Q: The target is an Enterococcus CDI immunity protein domain-containing protein: MYKILYKDFLADASLSVDYNIGYDYLTFYNKSYGNVDYIQCTDHIYLIVDLDESSILGAKVMGLINYFSLDELDELEYPVVAESIKTLYTRIKNTPYSEE

The starting antibody Fv has heavy (HC) and light (LC) chains, each numbered sequentially: VH: QVQLQESGPGLVKPSQTLSLTCSFSGFSLSTSSVVAGWIRQPSGKGLEWLAHILWRDRKYYNPSLKSRLTISKDTSKNQVSLKITSVTAADTAVYFCARVDTLILARVSWGQGTLVTVSS VL: DIQMTQSTSSLSASVGDRVTITCRASQSIIRMLNWYQQKPGKAVKLLIYWANKLESGVPSRFSGSGSGTDYTLTISSLQQEDFATYFCQQESNNKWTFGQGTKLEIK

Predicted complex (target, then binder):
């Protein structure tokens, strides 16, 4: 069980958020200099964890627009992470998609 | 079982257009999690990425070569093609096609490669 | 664009040695880094994906680590069949870039 150090990931100005449109990957995380790993917790959701602190830095969601469903958040044991994913998913889903 | 097979001309004369085709089996190119592309390797040298094509025909090219490259796909034939215009001896290389499945743990598959020699 | 640098082009070692190969990215690649093995005249073989995940069928003596810009491949006990060139490759954007390769020569 990992600690959550944030009440709201998205309120932290140091949070990195990336959406790779080609791979359909959402990644958000706080930087850590420690021992970091990706731990799969659902079909499409990986937690980004600091193993030294046993704490959650953020998450990666694969297939965000084309395969992931908001129903998958019910399987996630971390409500703060789930709320962050929901907010970012809604933002990205509602953004007009354009080809480069 | 995923398989990738490159097909190319073997020998191309300078200034001509090099055309390559990759045939895929064991999965569909219309799948939105699939990225297909091309990499080349001159003899005794490193790997150089050339291009990717994604599920909605979104394309990415190596910036140093992009004026000469065209990638395309034919989902009905399950094939990806690459054209390189105005070839020179510097384009002599083994050409590999590759596939990325962005959702499956066996993420990158490579073909065996096909040698293309640019010579008069 | 993201450059990948493997500072060591060639490395000599003996069977049984622990070997470490390094790779540096010009900017953070958020652990979207793969390691490949290539033997002369052969196609590349994926060893490690996402910096530390072992590809199916790859011996457990291979491991990867790193984050941000600095990544390593480790072979814990070198075998004769590990004579090859090793490439790192980033996929954090949609334009792959490869390191120059590190040729591992067995003494």
């Amino acid at each position: 069980m990992y600690k959550i150090l944030y009440k709201d990931f998205l309120a932290d100005a140091s949070l990195s958020v990336d959406y790779n449109i080609g791979y359909d990957y959402l990644t958000f995380y706080n930087k850590s200099y420690g021992n970091v790993d990706y731990i799969q917790c659902t079909d499409h959701i990986y937690l980004i964890v600091d193993l030294d602190e046993s704490s959650i830095l953020g998450a990666k969601v694969m297939g965000l627009i084309n395969y992931f469903s908001l129903d998958e958040l019910d399987e996630l044991e971390y409500p703060v992470v789930a709320e962050s994913i929901k907010t970012l998913y809604t933002r990205i889903k509602n953004t007009p998609y354009s080809e480069e | 079982q995923v398989q990738l097979q490159e097909s190319g001309p073997g020998l191309v004369k300078p200034s001509q257009t090099l055309s390559l085709t990759c045939s895929f089996s064991g999965f569909s190119l219309s799948t939105s999690s699939v990225v297909a592309g091309w990499i080349r390797q001159p003899s005794g040298k490193g790997l150089e990425w050339l291009a990717h094509i994604l599920w909605r025909d979104r394309k990415y090219y190596n910036p140093s070569l992009k004026s000469r490259l065209t990638i395309s796909k034919d989902t009905s034939k399950n094939q990806v093609s690459l054209k390189i215009t105005s070839v020179t001896a510097a384009d002599t290389a083994v050409y590999f096609c590759a596939r990325v499945d962005t959702l499956i743990l066996a993420r990158v598959s490579w073909g065996q490669g096909t040698l293309v020699t640019v010579s008069s | 664009d993201i450059q990948m640098t493997q500072s060591t082009s060639s490395l000599s070692a003996s069977v049984g040695d622990r070997v470490t190969i390094t790779c540096r990215a010009s900017q953070s690649i958020i652990r979207m880094l793969n390691w490949y093995q290539q033997k002369p005249g052969k196609a590349v073989k994926l060893l490690i994906y996402w910096a530390n995940k072992l590809e199916s069928g790859v011996p457990s003596r291979f491991s990867g680590s790193g984050s941000g810009t600095d990544y390593t491949l480790t072979i814990s006990s070198l075998q004769q069949e590990d004579f090859a060139t090793y490439f790192c490759q980033q996929e954090s954007n949609n334009k792959w870039t490869f390191g120059q390769g590190t040729k591992l020569e067995i003494k």

A: All structures and binding outcomes here are computed predictions, not measurements.

Q: In the first round, how does HC leucine 105 to tyrosine compare with the start?

A: It is predicted to bind far more weakly. HC Leu105, in CDR-H3, has no consistent target contact, and the variant cannot be placed reliably, so contacts don't explain the loss.

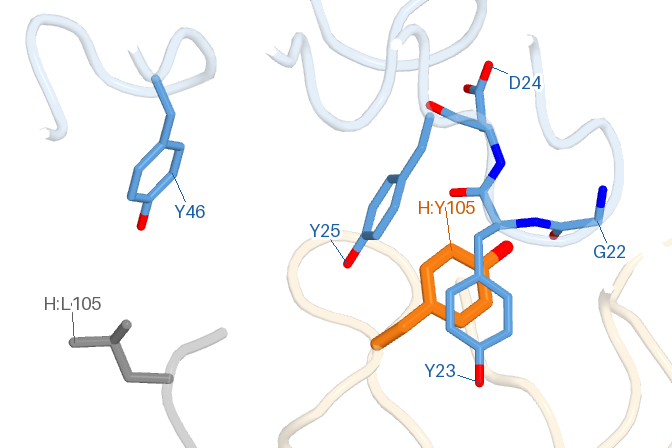
HC leucine 105 to tyrosine, overlaid on the earlier pose, with the old side chain gray, the new orange, and target residues including Tyr25 and Tyr46 blue. Throughout, dashed lines are the polar contacts of just the one model drawn; the text counts only contacts that most of the models share.

Q: Does LC asparagine 94 to tyrosine reduce binding?

A: Yes, predicted binding drops sharply. LC Asn94, in CDR-L3, hydrogen-bonds to target Asn20. The variant's pose is uncertain, but a bulky ring may not reproduce that bond.

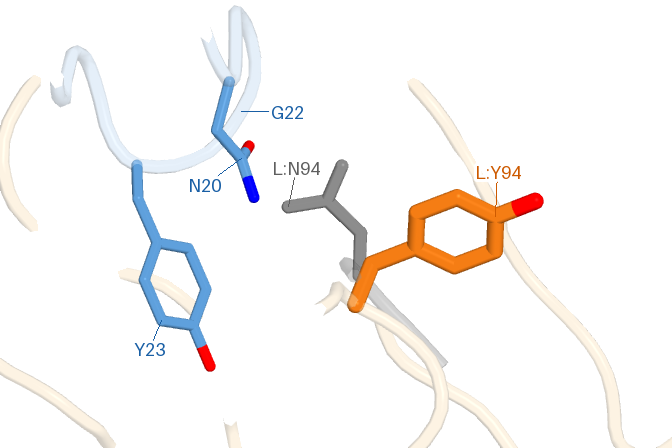
LC asparagine 94 to tyrosine, with target Asn20, Gly22 and Tyr23.

Q: With LC tryptophan 50 to leucine, is binding tightened or loosened?

A: Seemingly neither, as modelled, so tryptophan stays. In CDR-L2, it lies against target Tyr25, Tyr38, Tyr46, Lys60 and Met62. Leucine keeps only Tyr38, but HC Leu105 picks up Tyr25, Tyr46 and Lys60, perhaps compensating.

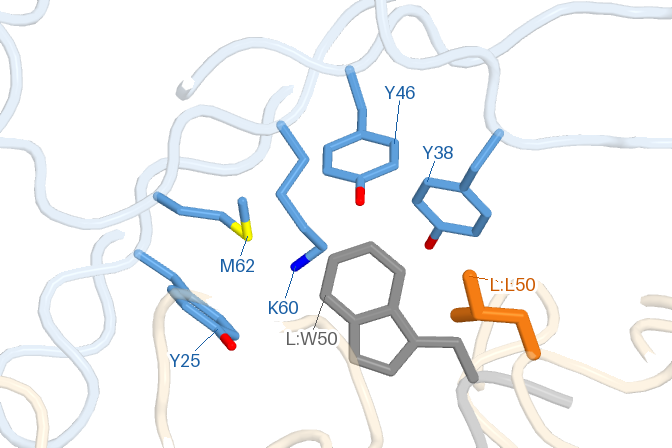
LC tryptophan 50 to leucine, with target Tyr38, Tyr46 and Lys60.

Q: True or false: HC threonine 102 to glycine weakens binding.

A: True, and the predicted loss is large. This CDR-H3 threonine rests against target Tyr23 and Tyr25, its backbone hydrogen-bonding to Tyr25. No dependable pose emerges for glycine, which probably sacrifices packing and loosens the loop.

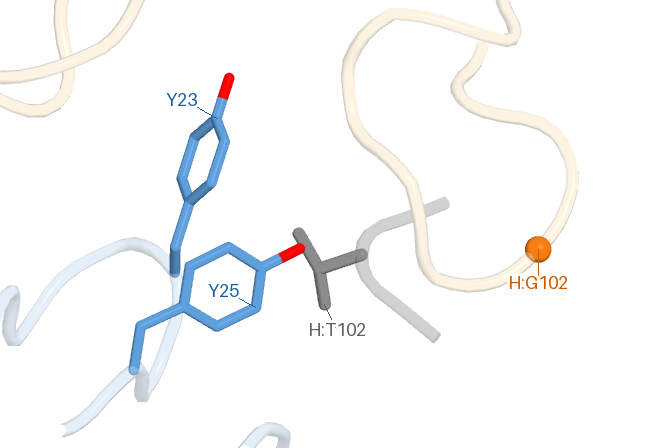
HC threonine 102 to glycine, overlaid on the earlier pose, with target Tyr23 and Tyr25.

Q: How does HC leucine 103 to tyrosine compare with the working design?

A: It is expected to bind more weakly. HC Leu103 makes nonpolar contact with target Met62 and Tyr67. Tyrosine's placement is unclear; its larger, more polar side chain may fit that patch poorly.

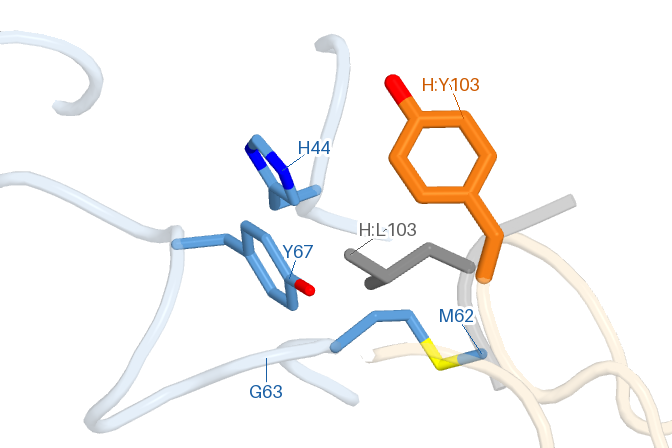
HC leucine 103 to tyrosine, with target Met62 and Tyr67.

Q: Does pairing HC leucine 103 to glutamine with LC isoleucine 30 to arginine reduce binding?

A: Yes, the prediction is weaker, with no reliable pose. LC Ile30, in CDR-L1, touches target Thr27 and Tyr29, and its backbone hydrogen-bonds to Tyr38. Both mutations replace nonpolar packing residues with polar ones, so either could be responsible.

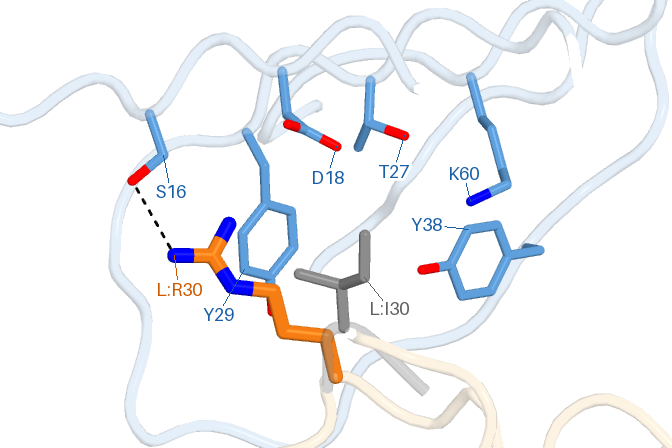
LC isoleucine 30 to arginine, with target Thr27, Tyr29 and Tyr38.

Q: Does HC serine 33 to glutamine tighten or loosen binding?

A: It loosens it greatly, by the look of the prediction. This CDR-H1 serine sits against target Tyr67. Glutamine may be too long for the space, though its geometry is unresolved.

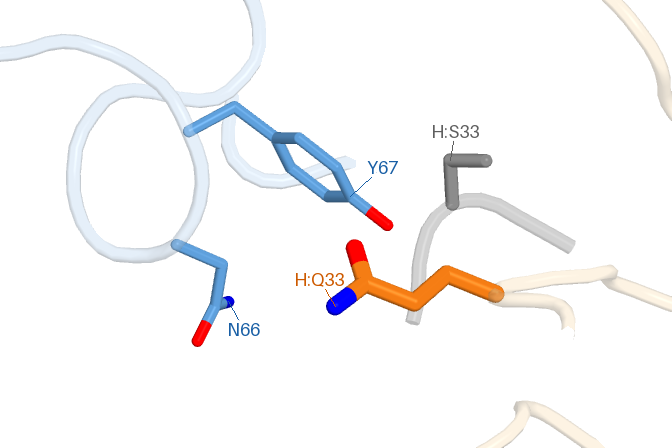
HC serine 33 to glutamine, overlaid on the earlier pose, with target Asn66 and Tyr67.

Q: True or false: with LC asparagine 94 to glutamine, the antibody binds less tightly.

A: True, as computed, and the pose is uncertain. Glutamine keeps the amide but lengthens it. Alongside the tyrosine result, this suggests the spot beside target Asn20 suits asparagine's short reach.

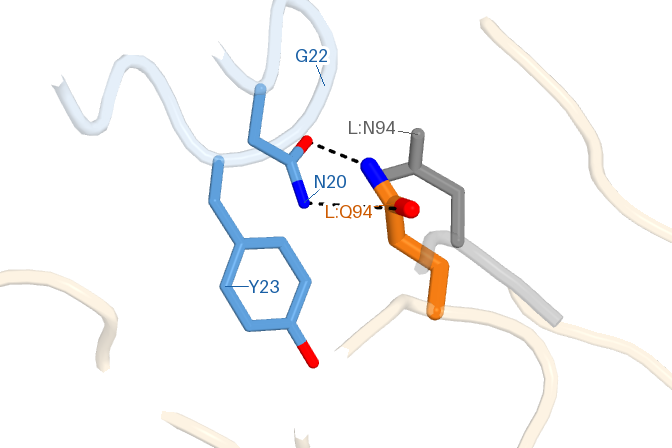
LC asparagine 94 to glutamine, with target Asn20, Gly22 and Tyr23.

Q: How does HC threonine 102 to isoleucine fare?

A: Predicted binding is far weaker, with no trustworthy pose. Isoleucine keeps the branching but adds bulk and lacks the hydroxyl. Since glycine also loses, threonine's size and polarity may both matter beside target Tyr23 and Tyr25.

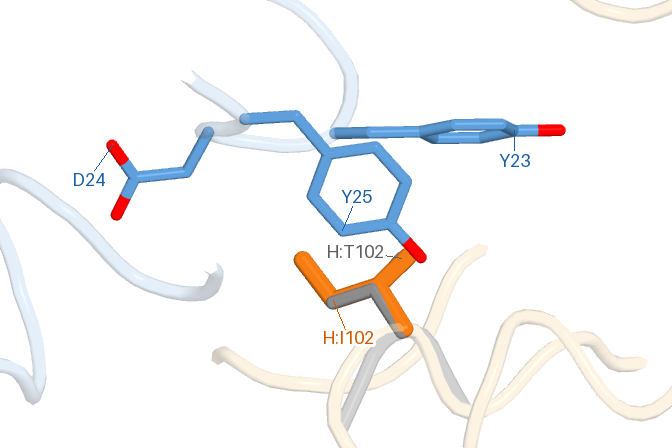
HC threonine 102 to isoleucine, with target Tyr23 and Tyr25.

Q: Do HC arginine 58 to tyrosine and LC isoleucine 30 to arginine together reduce binding?

A: Yes, predicted binding falls, so the start remains the working design. The pair removes a CDR-H2 salt bridge to target Glu99 and the isoleucine against Thr27 and Tyr29. The new contacts are unclear, and neither mutation can be singled out.

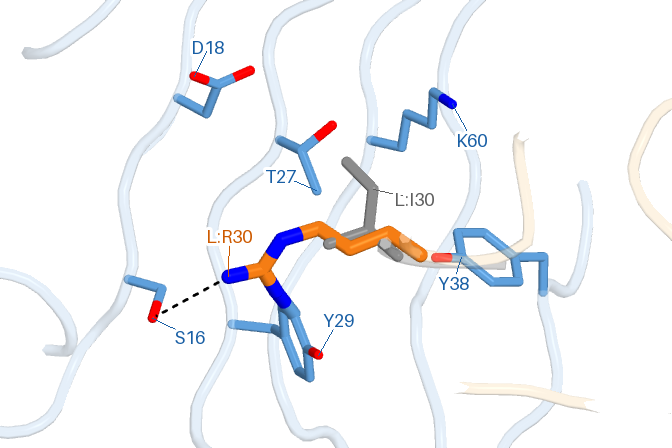
LC isoleucine 30 to arginine, with target Thr27, Tyr29 and Tyr38.

Q: With LC methionine 32 to glutamate, is binding tightened or loosened?

A: Tightened, going by the prediction, and the mutation joins the working design. This CDR-L1 position trades packing against target Tyr23 and Tyr25 for a salt bridge to Lys60. The charge pairing plausibly drives the gain, though other contacts shift too.

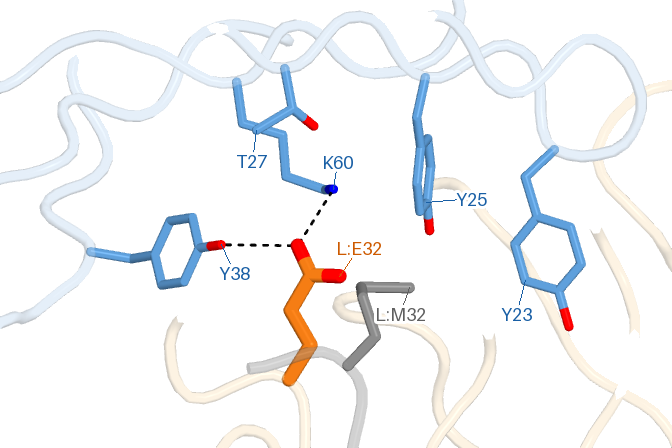
LC methionine 32 to glutamate, with target Tyr23, Tyr25 and Lys60.

Q: True or false: HC valine 35 to isoleucine weakens the new working design's binding.

A: False; predicted binding is roughly equal, and valine stays. Either CDR-H1 side chain meets target Tyr23, so the extra carbon apparently adds little.

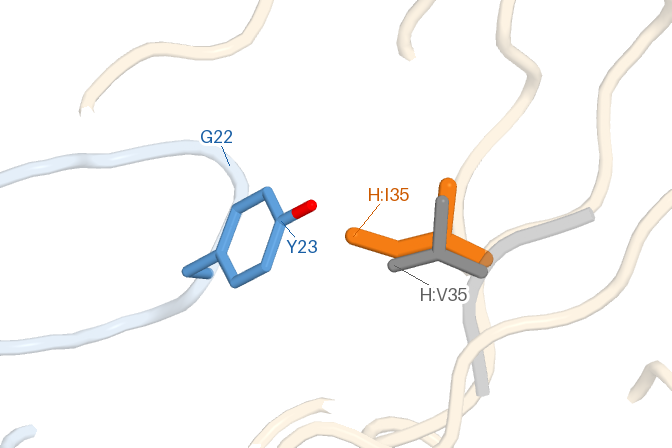
HC valine 35 to isoleucine, with target Gly22 and Tyr23.

Q: How does LC arginine 31 to lysine compare?

A: It is predicted to bind more tightly, and is kept. Both CDR-L1 residues touch target Val36 and hydrogen-bond to its backbone. Lysine also takes over the salt bridge to target Asp37 from LC Lys53. With charge unchanged, better placement may explain the gain.

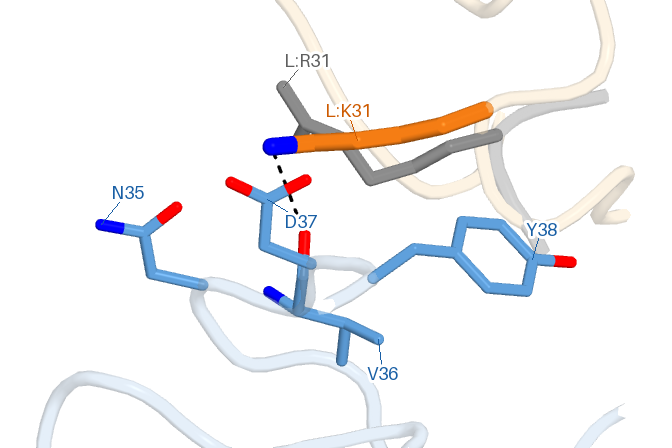
LC arginine 31 to lysine, with target Val36 and Asp37.

Q: Does combining HC leucine 54 to alanine with HC arginine 58 to tyrosine reduce binding?

A: No, predicted binding increases, and both CDR-H2 mutations carry forward. Alanine keeps leucine's contact with target Gly22. HC Arg58 by now lies against target Ile21 and Tyr97; tyrosine retains that packing without the hydrogen bond to Tyr97. HC Trp55 gains contact with target Gly22 and a hydrogen bond to Ile21's backbone. The loop may sit more snugly, but neither mutation earns the credit alone.

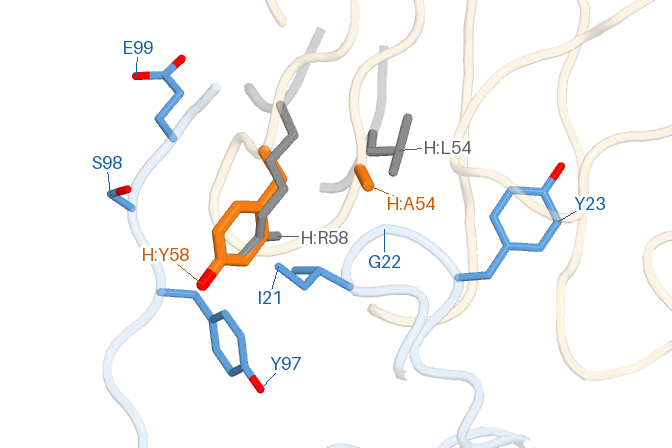
HC leucine 54 to alanine and arginine 58 to tyrosine, with target Ile21, Gly22 and Tyr97.

Q: Is binding tightened or loosened by LC glutamate 91 to methionine?

A: Loosened greatly, as modelled, so glutamate stays. From CDR-L3, it touches and hydrogen-bonds to target Tyr23, whereas methionine only grazes that residue. HC Ser32 also loses target Tyr67, and HC Tyr60 its bond to Gly22, suggesting the glutamate steadies the wider interface.

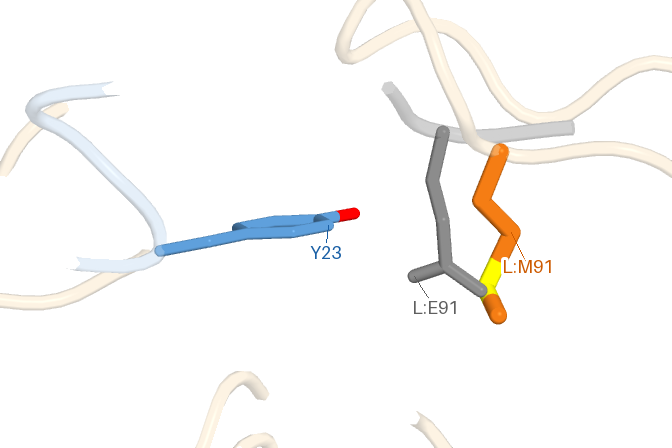
LC glutamate 91 to methionine, with target Tyr23.

Q: Which design comes out best overall?

A: The one carrying HC Ala54, HC Tyr58, LC Lys31 and LC Glu32, with a confidently modelled interface and far better predicted binding than the start: VH: QVQLQESGPGLVKPSQTLSLTCSFSGFSLSTSSVVAGWIRQPSGKGLEWLAHIAWRDYKYYNPSLKSRLTISKDTSKNQVSLKITSVTAADTAVYFCARVDTLILARVSWGQGTLVTVSS VL: DIQMTQSTSSLSASVGDRVTITCRASQSIIKELNWYQQKPGKAVKLLIYWANKLESGVPSRFSGSGSGTDYTLTISSLQQEDFATYFCQQESNNKWTFGQGTKLEIK

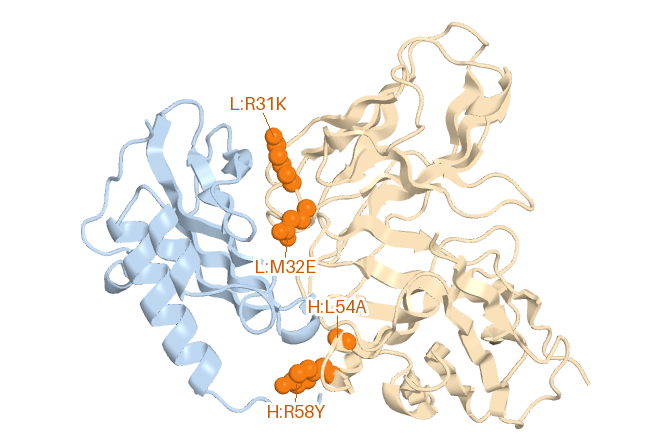
The final complex, target pale blue and antibody pale orange, with side chains that differ from the start as orange spheres.

Q: What does this target want from a binder?

A: The predictions favor both packing and hydrogen bonds around its tyrosines. LC Glu91 and Trp96 hydrogen-bond to target Tyr23, HC Thr102 fits against Tyr23 and Tyr25, and aliphatic HC Leu103 covers Met62 and Tyr67. They also favor complementary charges, LC Glu32 for target Lys60 and LC Lys31 for Asp37, plus the small and aromatic pair HC Ala54 and Tyr58 near target Gly22 and Ile21.

LC position 50 tolerates leucine, and HC position 35 isoleucine. The predictions argue against enlarging HC Ser33, HC Leu103, HC Leu105 or LC Asn94, and against replacing HC Thr102 or LC Glu91. Arginine at LC position 30 is suspect, though it never appears alone.